# Fitting a minibinder to a MoaD/ThiS family protein

The surface this minibinder covers on its target, a MoaD/ThiS family protein from Caldisericum exile, is a patch of largely hydrophobic strands bordered by charged helical residues, polar loops and a glycine-rich tail.

Target sequence: MARVTIFLHGDLREKLGIERLYLKADTVKDLIEQLKDKFPNLEDDVKFGRLIILINGRNIETLLKEATQLEDFDLVSLTLKDGGMIDFFPPDGGG

Starting binder: HSHAAMRATADFLRDWGPKAHLATKGGMSSRELLNNLADEVEREARKAETAEEEKQITKKIVRKYVPSPKDRAFLNEIIDVIYEPQAALAQ

A model of the two together, with the target as the first chain:
């Protein structure tokens, strides 16, 4: 399992009352499932819905296109590396 | 230096564009604005000699295209994350 740091930005920080948390997860899917359990109000937007998600500074949608290209309907294929940094932003400019 | 962060920025702007809801000028869609912004970033920011200069050129282009100060701050925060030494691919 990869040890990752999660950063919550903008309104997410305020809504959830936390700026940062540490999780162990192997994949982005596993990470999102853990976040949904910990924060039931967090939408399951890992399918590129409402949240902006950066993995080590790369947009999750771009990474997903690169990883599968043809039939990506799921984030299960995105593997996390130990020490990875995941940033979550609200979808509409949080300002 | 590597331009990986510049490419990550441009990729984000293009891929997020269809979902974006930014204030724009002259009836331009957020997608059109962000595509134009990404194109200029790739043209102009590659001229930088350092990652910090590259980031600052990118933010200057954001200011040029994005009329809302709140939208600018939002994009600048994302750009800061893309260029952060622990998270940025170019560092």
């Amino acid at each position: 399992m990869a040890r990752v740091t999660i950063f919550l930005h903008g309104d997410l920080r305020e809504k959830l009352g936390i700026e940062r948390l540490y999780l162990k997860a192997d994949t982005v899917k596993d990470l999102i499932e853990q976040l949904k359990d910990k924060f039931p109000n967090l939408e399951d937007d890992v399918k590129f819905g409402r949240l902006i998600i950066l993995i080590n500074g790369r947009n999750i949608e771009t990474l997903l296109k690169e990883a599968t290209q043809l039939e990506d309907f799921d984030l299960v294929s995105l593997t996390l590396k130990d020490g990875g940094m995941i940033d979550f932003f609200p979808p509409d400019g949080g300002g | 230096h590597s331009h990986a962060a510049m490419r990550a920025t441009a990729d984000f702007l293009r891929d997020w564009g269809p979902k974006a809801h930014l204030a724009t000028k002259g009836g331009m869609s957020s997608r059109e604005l962000l595509n134009n912004l990404a194109d200029e970033v790739e043209r102009e920011a590659r001229k930088a000699e350092t990652a910090e200069e590259e980031k600052q050129i990118t933010k200057k282009i954001v200011r040029k295209y994005v009329p809302s100060p709140k939208d600018r701050a939002f994009l600048n925060e994302i750009i800061d994350v893309i260029y952060e030494p622990q998270a940025a691919l170019a560092q």

At the start, the binder's helix 1 sets Phe12 and Trp16 against target Ile52, while Asp11, Asp15 and Lys19 pair with target Arg58, Lys65 and Glu61, respectively. Helix 4 lies across target Phe89. All structures and binding outcomes here are predicted, and none has been measured. Each design makes one or two swaps in the incumbent, meaning the best binder so far.

## Asp11Glu/Lys70Leu

In the Asp11Glu/Lys70Leu variant, predicted recognition of the target is poorer than in the incumbent. Glu11 keeps the salt bridge to target Arg58 and stays near the like charge of Glu66. Binder position 70 only grazes the tail with either side chain. Binder Gln86 loses its packing against target Met85, but the contacts don't reveal which swap is responsible.

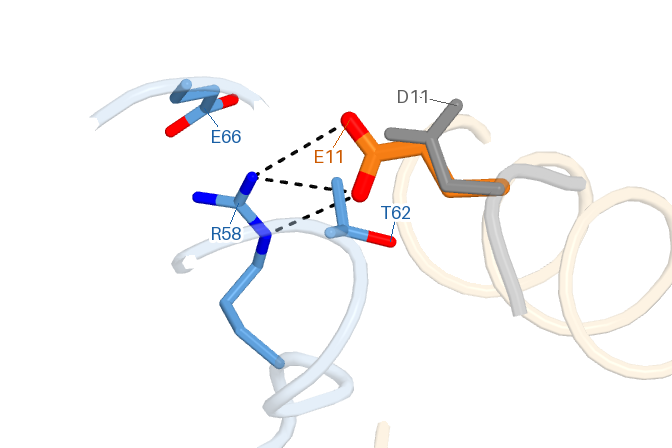
Asp11Glu beside target Arg58, Thr62 and Glu66, with the old side chain gray, the new one orange and target residues blue. Throughout, dashed lines are the polar contacts of just the one model drawn; a bond that most other predictions lack is treated as absent in the text.

## Ala8Val/Lys19Trp

Ala8Val/Lys19Trp in the binder is expected to lower affinity sharply. No reliable bound structure emerges, so we have only the old contacts to go on. Tryptophan cannot replace Lys19's salt bridge to target Glu61, and valine, a poorer helix former than alanine, may unsettle helix 1.

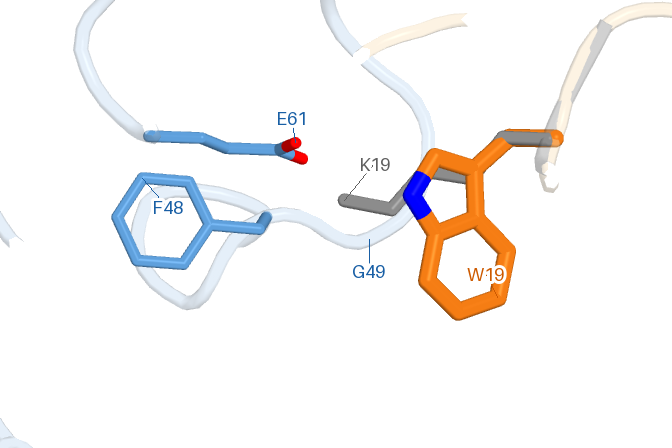
Lys19Trp, overlaid on the earlier design's pose, near target Phe48, Gly49 and Glu61.

## Ile82Phe

Versus the incumbent, Ile82Phe is predicted to bind far worse, and it cannot be placed on the target with confidence. Ile82 rests against target Gly57. Packing against glycine means lying close to the backbone, which probably leaves too little room for a rigid ring.

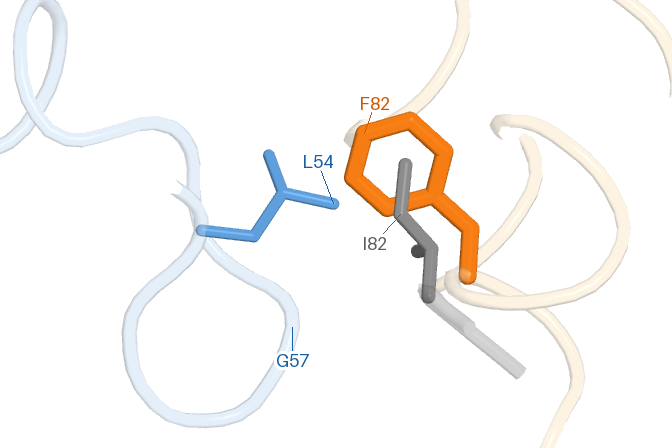
Ile82Phe with target Leu54 and Gly57.

## Trp16Arg/Leu89Glu

The binder with Trp16Arg/Leu89Glu underperforms the incumbent in the model. Arg16 still touches target Ile52, and adds a salt bridge to Glu61 and a hydrogen bond to the Arg50 backbone. Binder position 89 has no lasting contact before or after. The new polar bonds may not repay the loss of an aromatic ring, though Glu89 could share the blame.

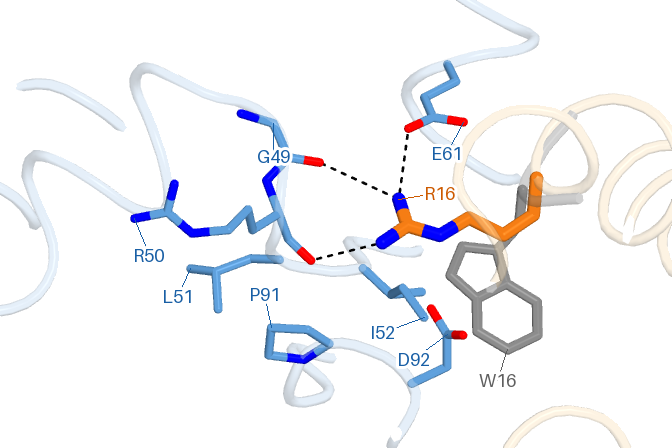
Trp16Arg among target residues including Arg50, Ile52 and Glu61.

## Trp16Tyr

In the Trp16Tyr variant, computed recognition is about equal to the incumbent's. Tyrosine preserves the packing against target Ile52 and adds a hydrogen bond to the backbone of target Pro91. A smaller aromatic seems sufficient here, but without a clear gain the swap is not adopted.

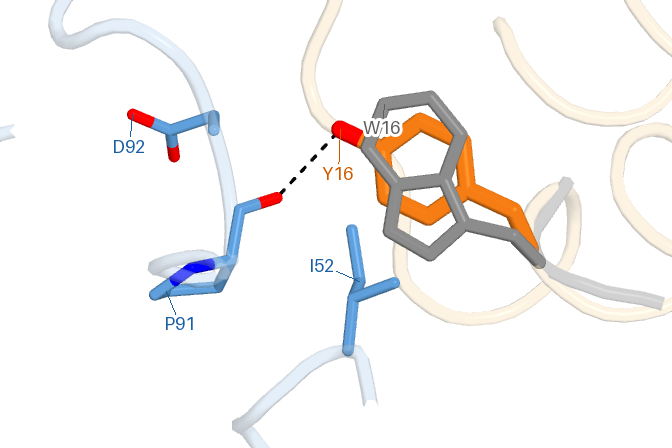
Trp16Tyr beside target Ile52, Pro91 and Asp92.

## Phe12Ile/Glu77Phe

Phe12Ile/Glu77Phe is expected to cut affinity heavily, and it yields no trustworthy complex. The pair removes both the ring that lies against target Ile52 and Asn59 and the carboxylate that hydrogen-bonds to target His9. Either loss, or the new bulk on helix 4, could be the cause.

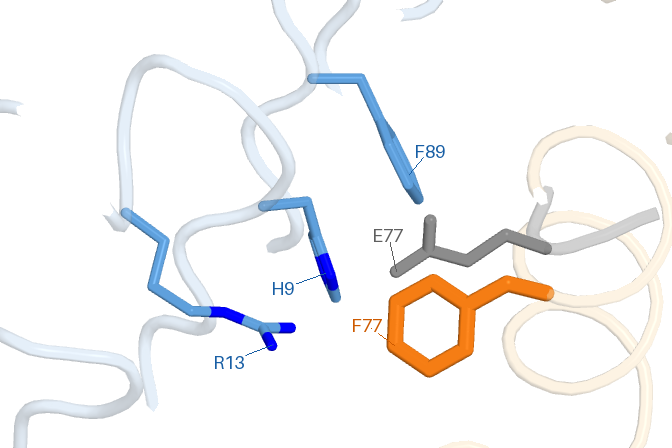
Glu77Phe near target His9, Arg13 and Phe89.

## Lys19Arg/Leu89Phe

Compared with the incumbent, Lys19Arg/Leu89Phe is predicted to bind about equally well. Arg19 retains the salt bridge to target Glu61 and hydrogen-bonds to the backbone of Gly49, Arg50 and Leu51. The binder's new Phe89 reaches target Phe7 and His9, where leucine has no stable partner. These extra contacts bring no evident benefit, and neither swap is kept.

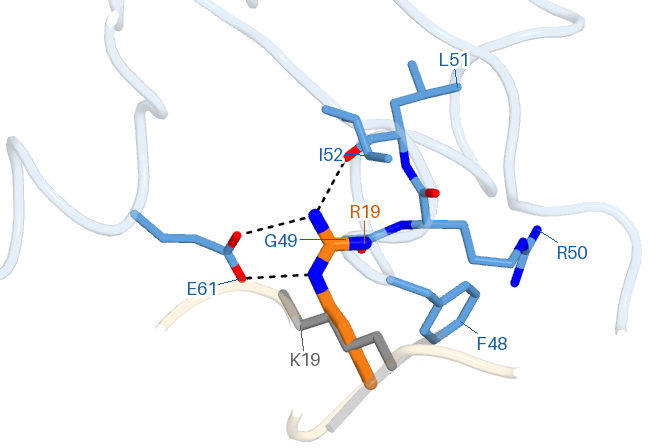
Lys19Arg with target residues including Gly49, Arg50, Leu51 and Glu61.

## Phe12Tyr/Asp15Glu

The binder with Phe12Tyr/Asp15Glu is predicted to fall far short of the incumbent, with no dependable binding geometry. Tyrosine brings a hydroxyl to the ring beside target Ile52, where it may lack room or a partner. Lengthening Asp15 could also misalign its hydrogen bond to target Thr62 and its salt bridge to Lys65.

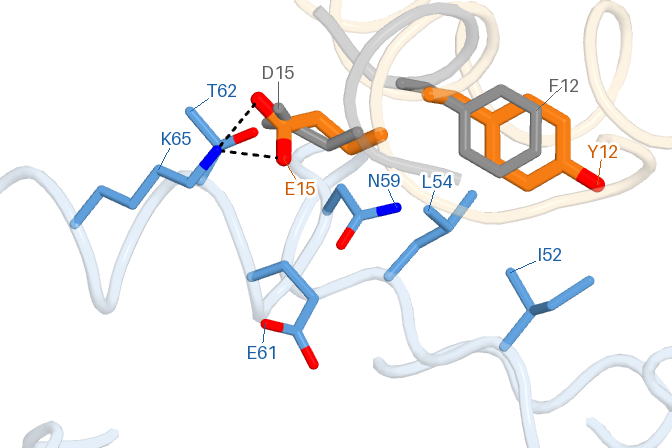
Phe12Tyr and Asp15Glu with target residues including Ile52, Asn59, Thr62 and Lys65.

## Phe12Trp

With Phe12Trp alone, modelled recognition is much poorer than in the incumbent. Tryptophan still meets target Ile52 and Asn59, but nearby binder Asp11 loses contact with target Thr62. My reading is that the larger ring props this part of helix 1 away from the surface.

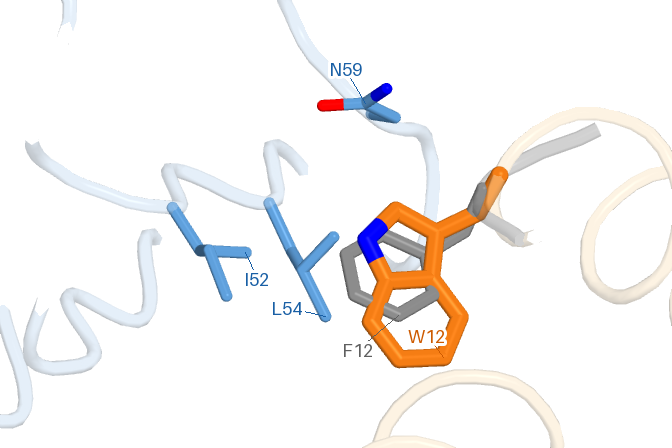
Phe12Trp beside target Ile52, Leu54 and Asn59.

## Phe12Val/Lys70Arg

Phe12Val/Lys70Arg is expected to lower affinity greatly. Valine keeps contact with target Asn59 but no longer reaches Ile52. Arg70 settles against target Gly94, whereas lysine only brushes Gly93. Binder Asp15 also gains a hydrogen bond to target Asn59 while approaching the like charge of Glu61. The lost hydrophobic packing is my main suspect, although this pair cannot prove it.

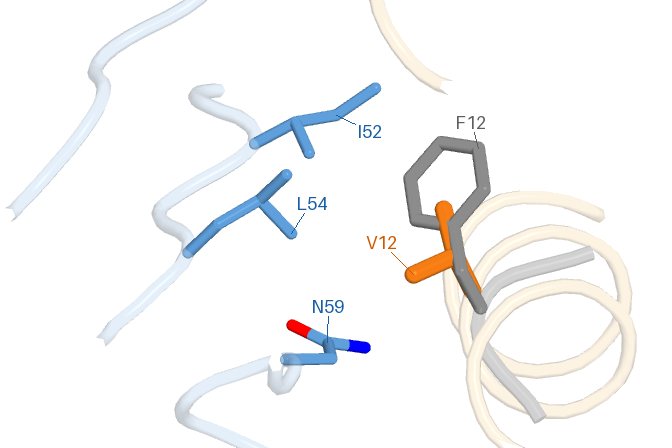
Phe12Val beside target Ile52, Leu54 and Asn59.

## Trp16Tyr/Glu77Ser

Versus the incumbent, Trp16Tyr/Glu77Ser is predicted to bind better. Tyr16 stays on target Ile52 and now hydrogen-bonds to both the side chain and backbone of target Asp92, which binder Leu22 also comes to touch. Ser77 gives up the hydrogen bond to target His9 and most of the contact with target Phe89.

Since Trp16Tyr alone is neutral, the gain appears to need Glu77Ser, perhaps because a shorter side chain lets the target's tail settle differently. Whether serine would help without the tyrosine is untested. Both swaps carry forward.

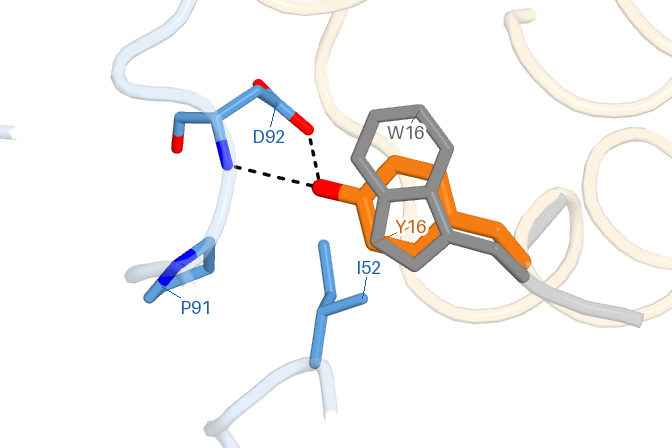
Trp16Tyr with target Ile52, Pro91 and Asp92.

## Pro85Arg

The binder with Pro85Arg is predicted to outbind the new incumbent. Proline makes no consistent contact from this spot in helix 4, whereas arginine lies along target Phe7, Asn56, Gly57 and Met85 and forms a salt bridge with target Asp87. A long side chain with a positive tip plausibly suits this partly greasy, partly acidic patch, and removing proline may also steady the helix. Arg85 joins Tyr16 and Ser77 in the incumbent.

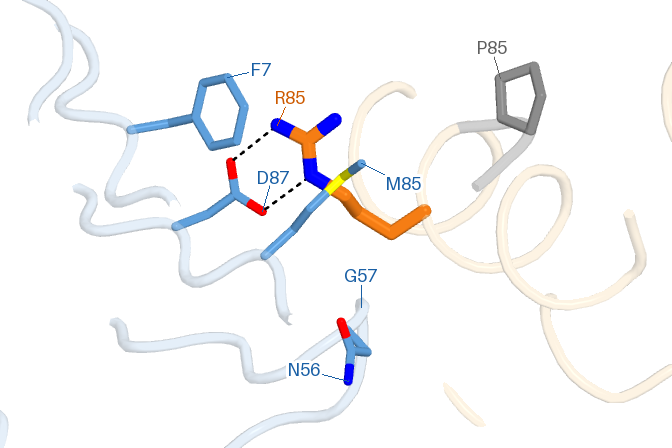
Pro85Arg, with the old binder overlaid on the new pose, near target Phe7, Asn56, Gly57, Met85 and Asp87.

## Phe12Lys

In the Phe12Lys variant, predicted recognition is far poorer than in the incumbent. Lysine still touches target Ile52 and Asn59, even hydrogen-bonding to the latter, but binder Asp11 loses its salt bridge to target Arg58. Tucking a charge against a hydrophobic patch probably costs more than one hydrogen bond returns.

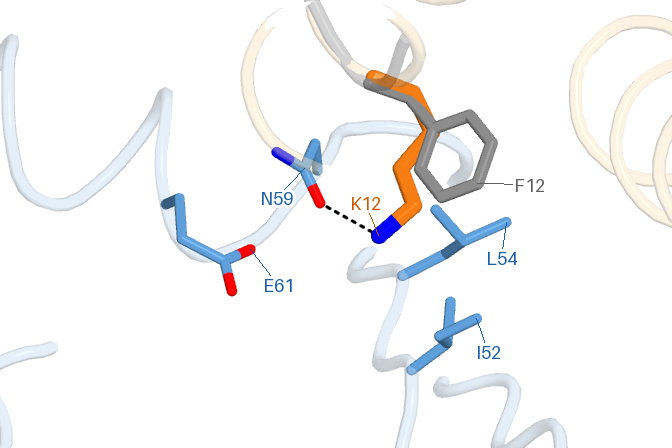
Phe12Lys with target Ile52, Leu54, Asn59 and Glu61.

## Asp71Glu

Asp71Glu in the binder is expected to lower affinity. Although near the like charge of target Asp92, Asp71 rests against target Gly95 and hydrogen-bonds to its backbone. Glutamate holds none of these contacts, and binder Tyr16 loses its grip on Asp92 as well. One extra methylene seems enough to disturb how the tail is seated.

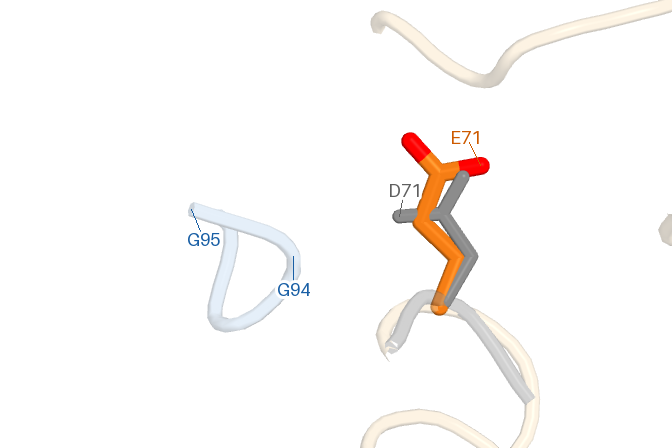
Asp71Glu near target Gly94 and Gly95.

## Ala23Tyr

Against the incumbent, Ala23Tyr binds about equally well in the model. Either side chain at this binder loop position touches target Gly95, and the ring finds no additional partner. The site appears to tolerate bulk without rewarding it, so Ala23 stays.

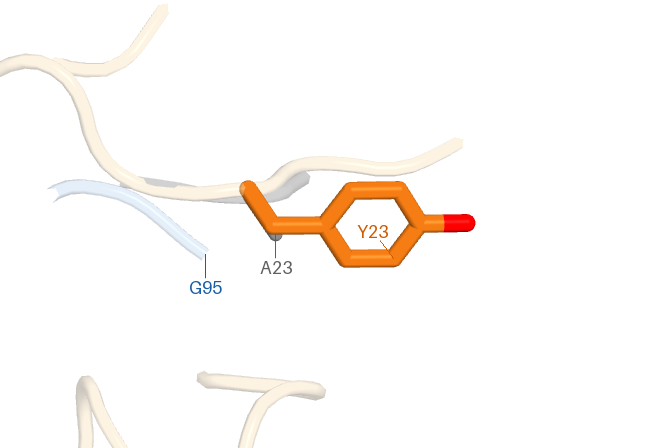
Ala23Tyr beside target Gly95.

## Ala20Glu

The binder with Ala20Glu is computed to underperform the incumbent. Alanine in this loop only skims target Asp92, while glutamate presses a second negative charge against it. Binder Tyr16 loses its hydrogen bond to the Asp92 backbone, and the backbone of binder His21 also lets go of that residue. Charge repulsion is the likely explanation.

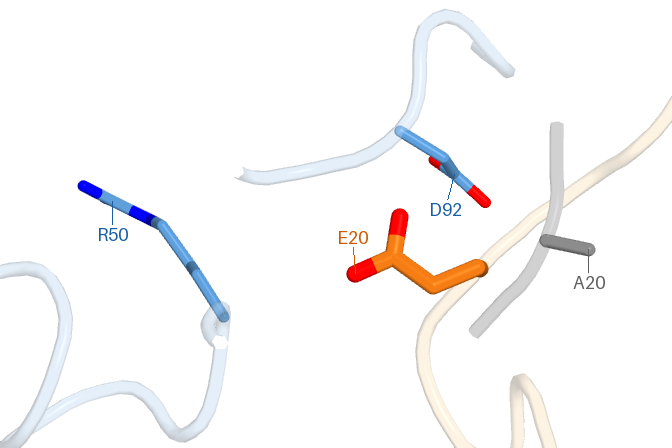
Ala20Glu near target Arg50 and Asp92.

## Leu22Ala/Phe74Leu

In the Leu22Ala/Phe74Leu variant, predicted recognition is weaker than in the incumbent. Ala22 no longer reaches target Asp92, and Leu74 trades the ring's contacts with target Ile52, Pro91 and Asp92 for target Phe89. Binder Ala23 and Ser68 also release target Gly95. Both smaller side chains plausibly withdraw support from the tail, but their shares cannot be separated.

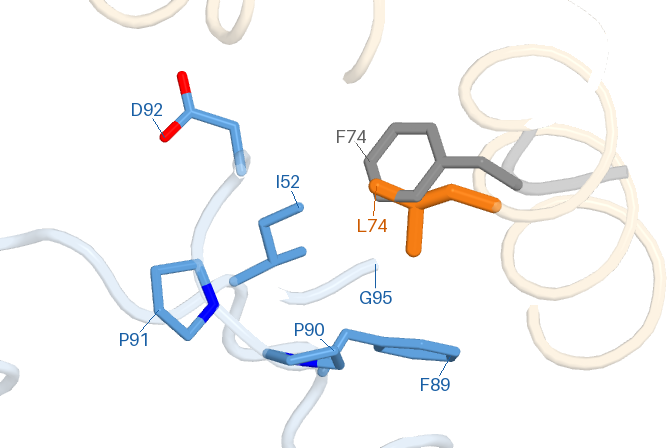
Phe74Leu with target residues including Ile52, Phe89, Pro91 and Asp92.

## Ala8Tyr/Ala20Leu

Ala8Tyr/Ala20Leu is expected to reduce affinity. Tyr8 lies against target Gly57 and Arg58, which alanine scarcely reaches, while Leu20 lacks even alanine's light touch on target Asp92. Binder Tyr16 loses its hydrogen bonds to Asp92. That loss may outweigh the added packing, whichever swap causes it.

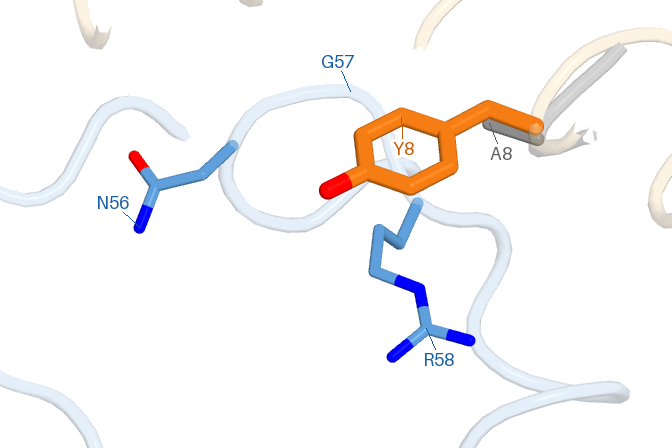
Ala8Tyr beside target Asn56, Gly57 and Arg58.

## The resulting binder and what the target wants

The best design overall is Trp16Tyr/Glu77Ser/Pro85Arg. It is predicted to bind far better than the starting binder, and its interface is modelled with confidence.

Final sequence: HSHAAMRATADFLRDYGPKAHLATKGGMSSRELLNNLADEVEREARKAETAEEEKQITKKIVRKYVPSPKDRAFLNSIIDVIYERQAALAQ

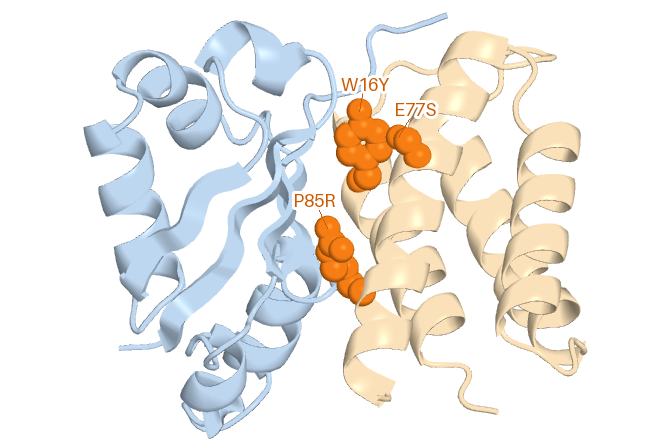
The whole final complex, with the target pale blue, the binder pale orange and the side chains that differ from the start as orange spheres.

The predictions favor a closely fitted hydrophobic center, with binder Phe12 and Phe74 on target Ile52, and binder Ile78 and Val81 on target Phe89. Position 12 looks especially demanding: every design that replaces its phenylalanine fares far worse, including the single swaps to tryptophan and lysine. Alongside it, binder Asp11, Asp15 and Lys19 complement the charges of target Arg58, Lys65 and Glu61.

At the edges, the models favor a long, positive side chain at binder position 85 to reach target Asp87, and tyrosine at 16, combined with a small serine at 77, to engage target Asp92. The short aspartate at binder position 71 appears to help hold the end of the tail.

On the binder, they argue against phenylalanine at 82, a longer acid at 71, a negative charge at 20 and shrinking 22 and 74 together. Extra contacts alone are a poor guide, so check whether a swap preserves the packing on target Ile52 and the hydrogen bonds to target Asp92.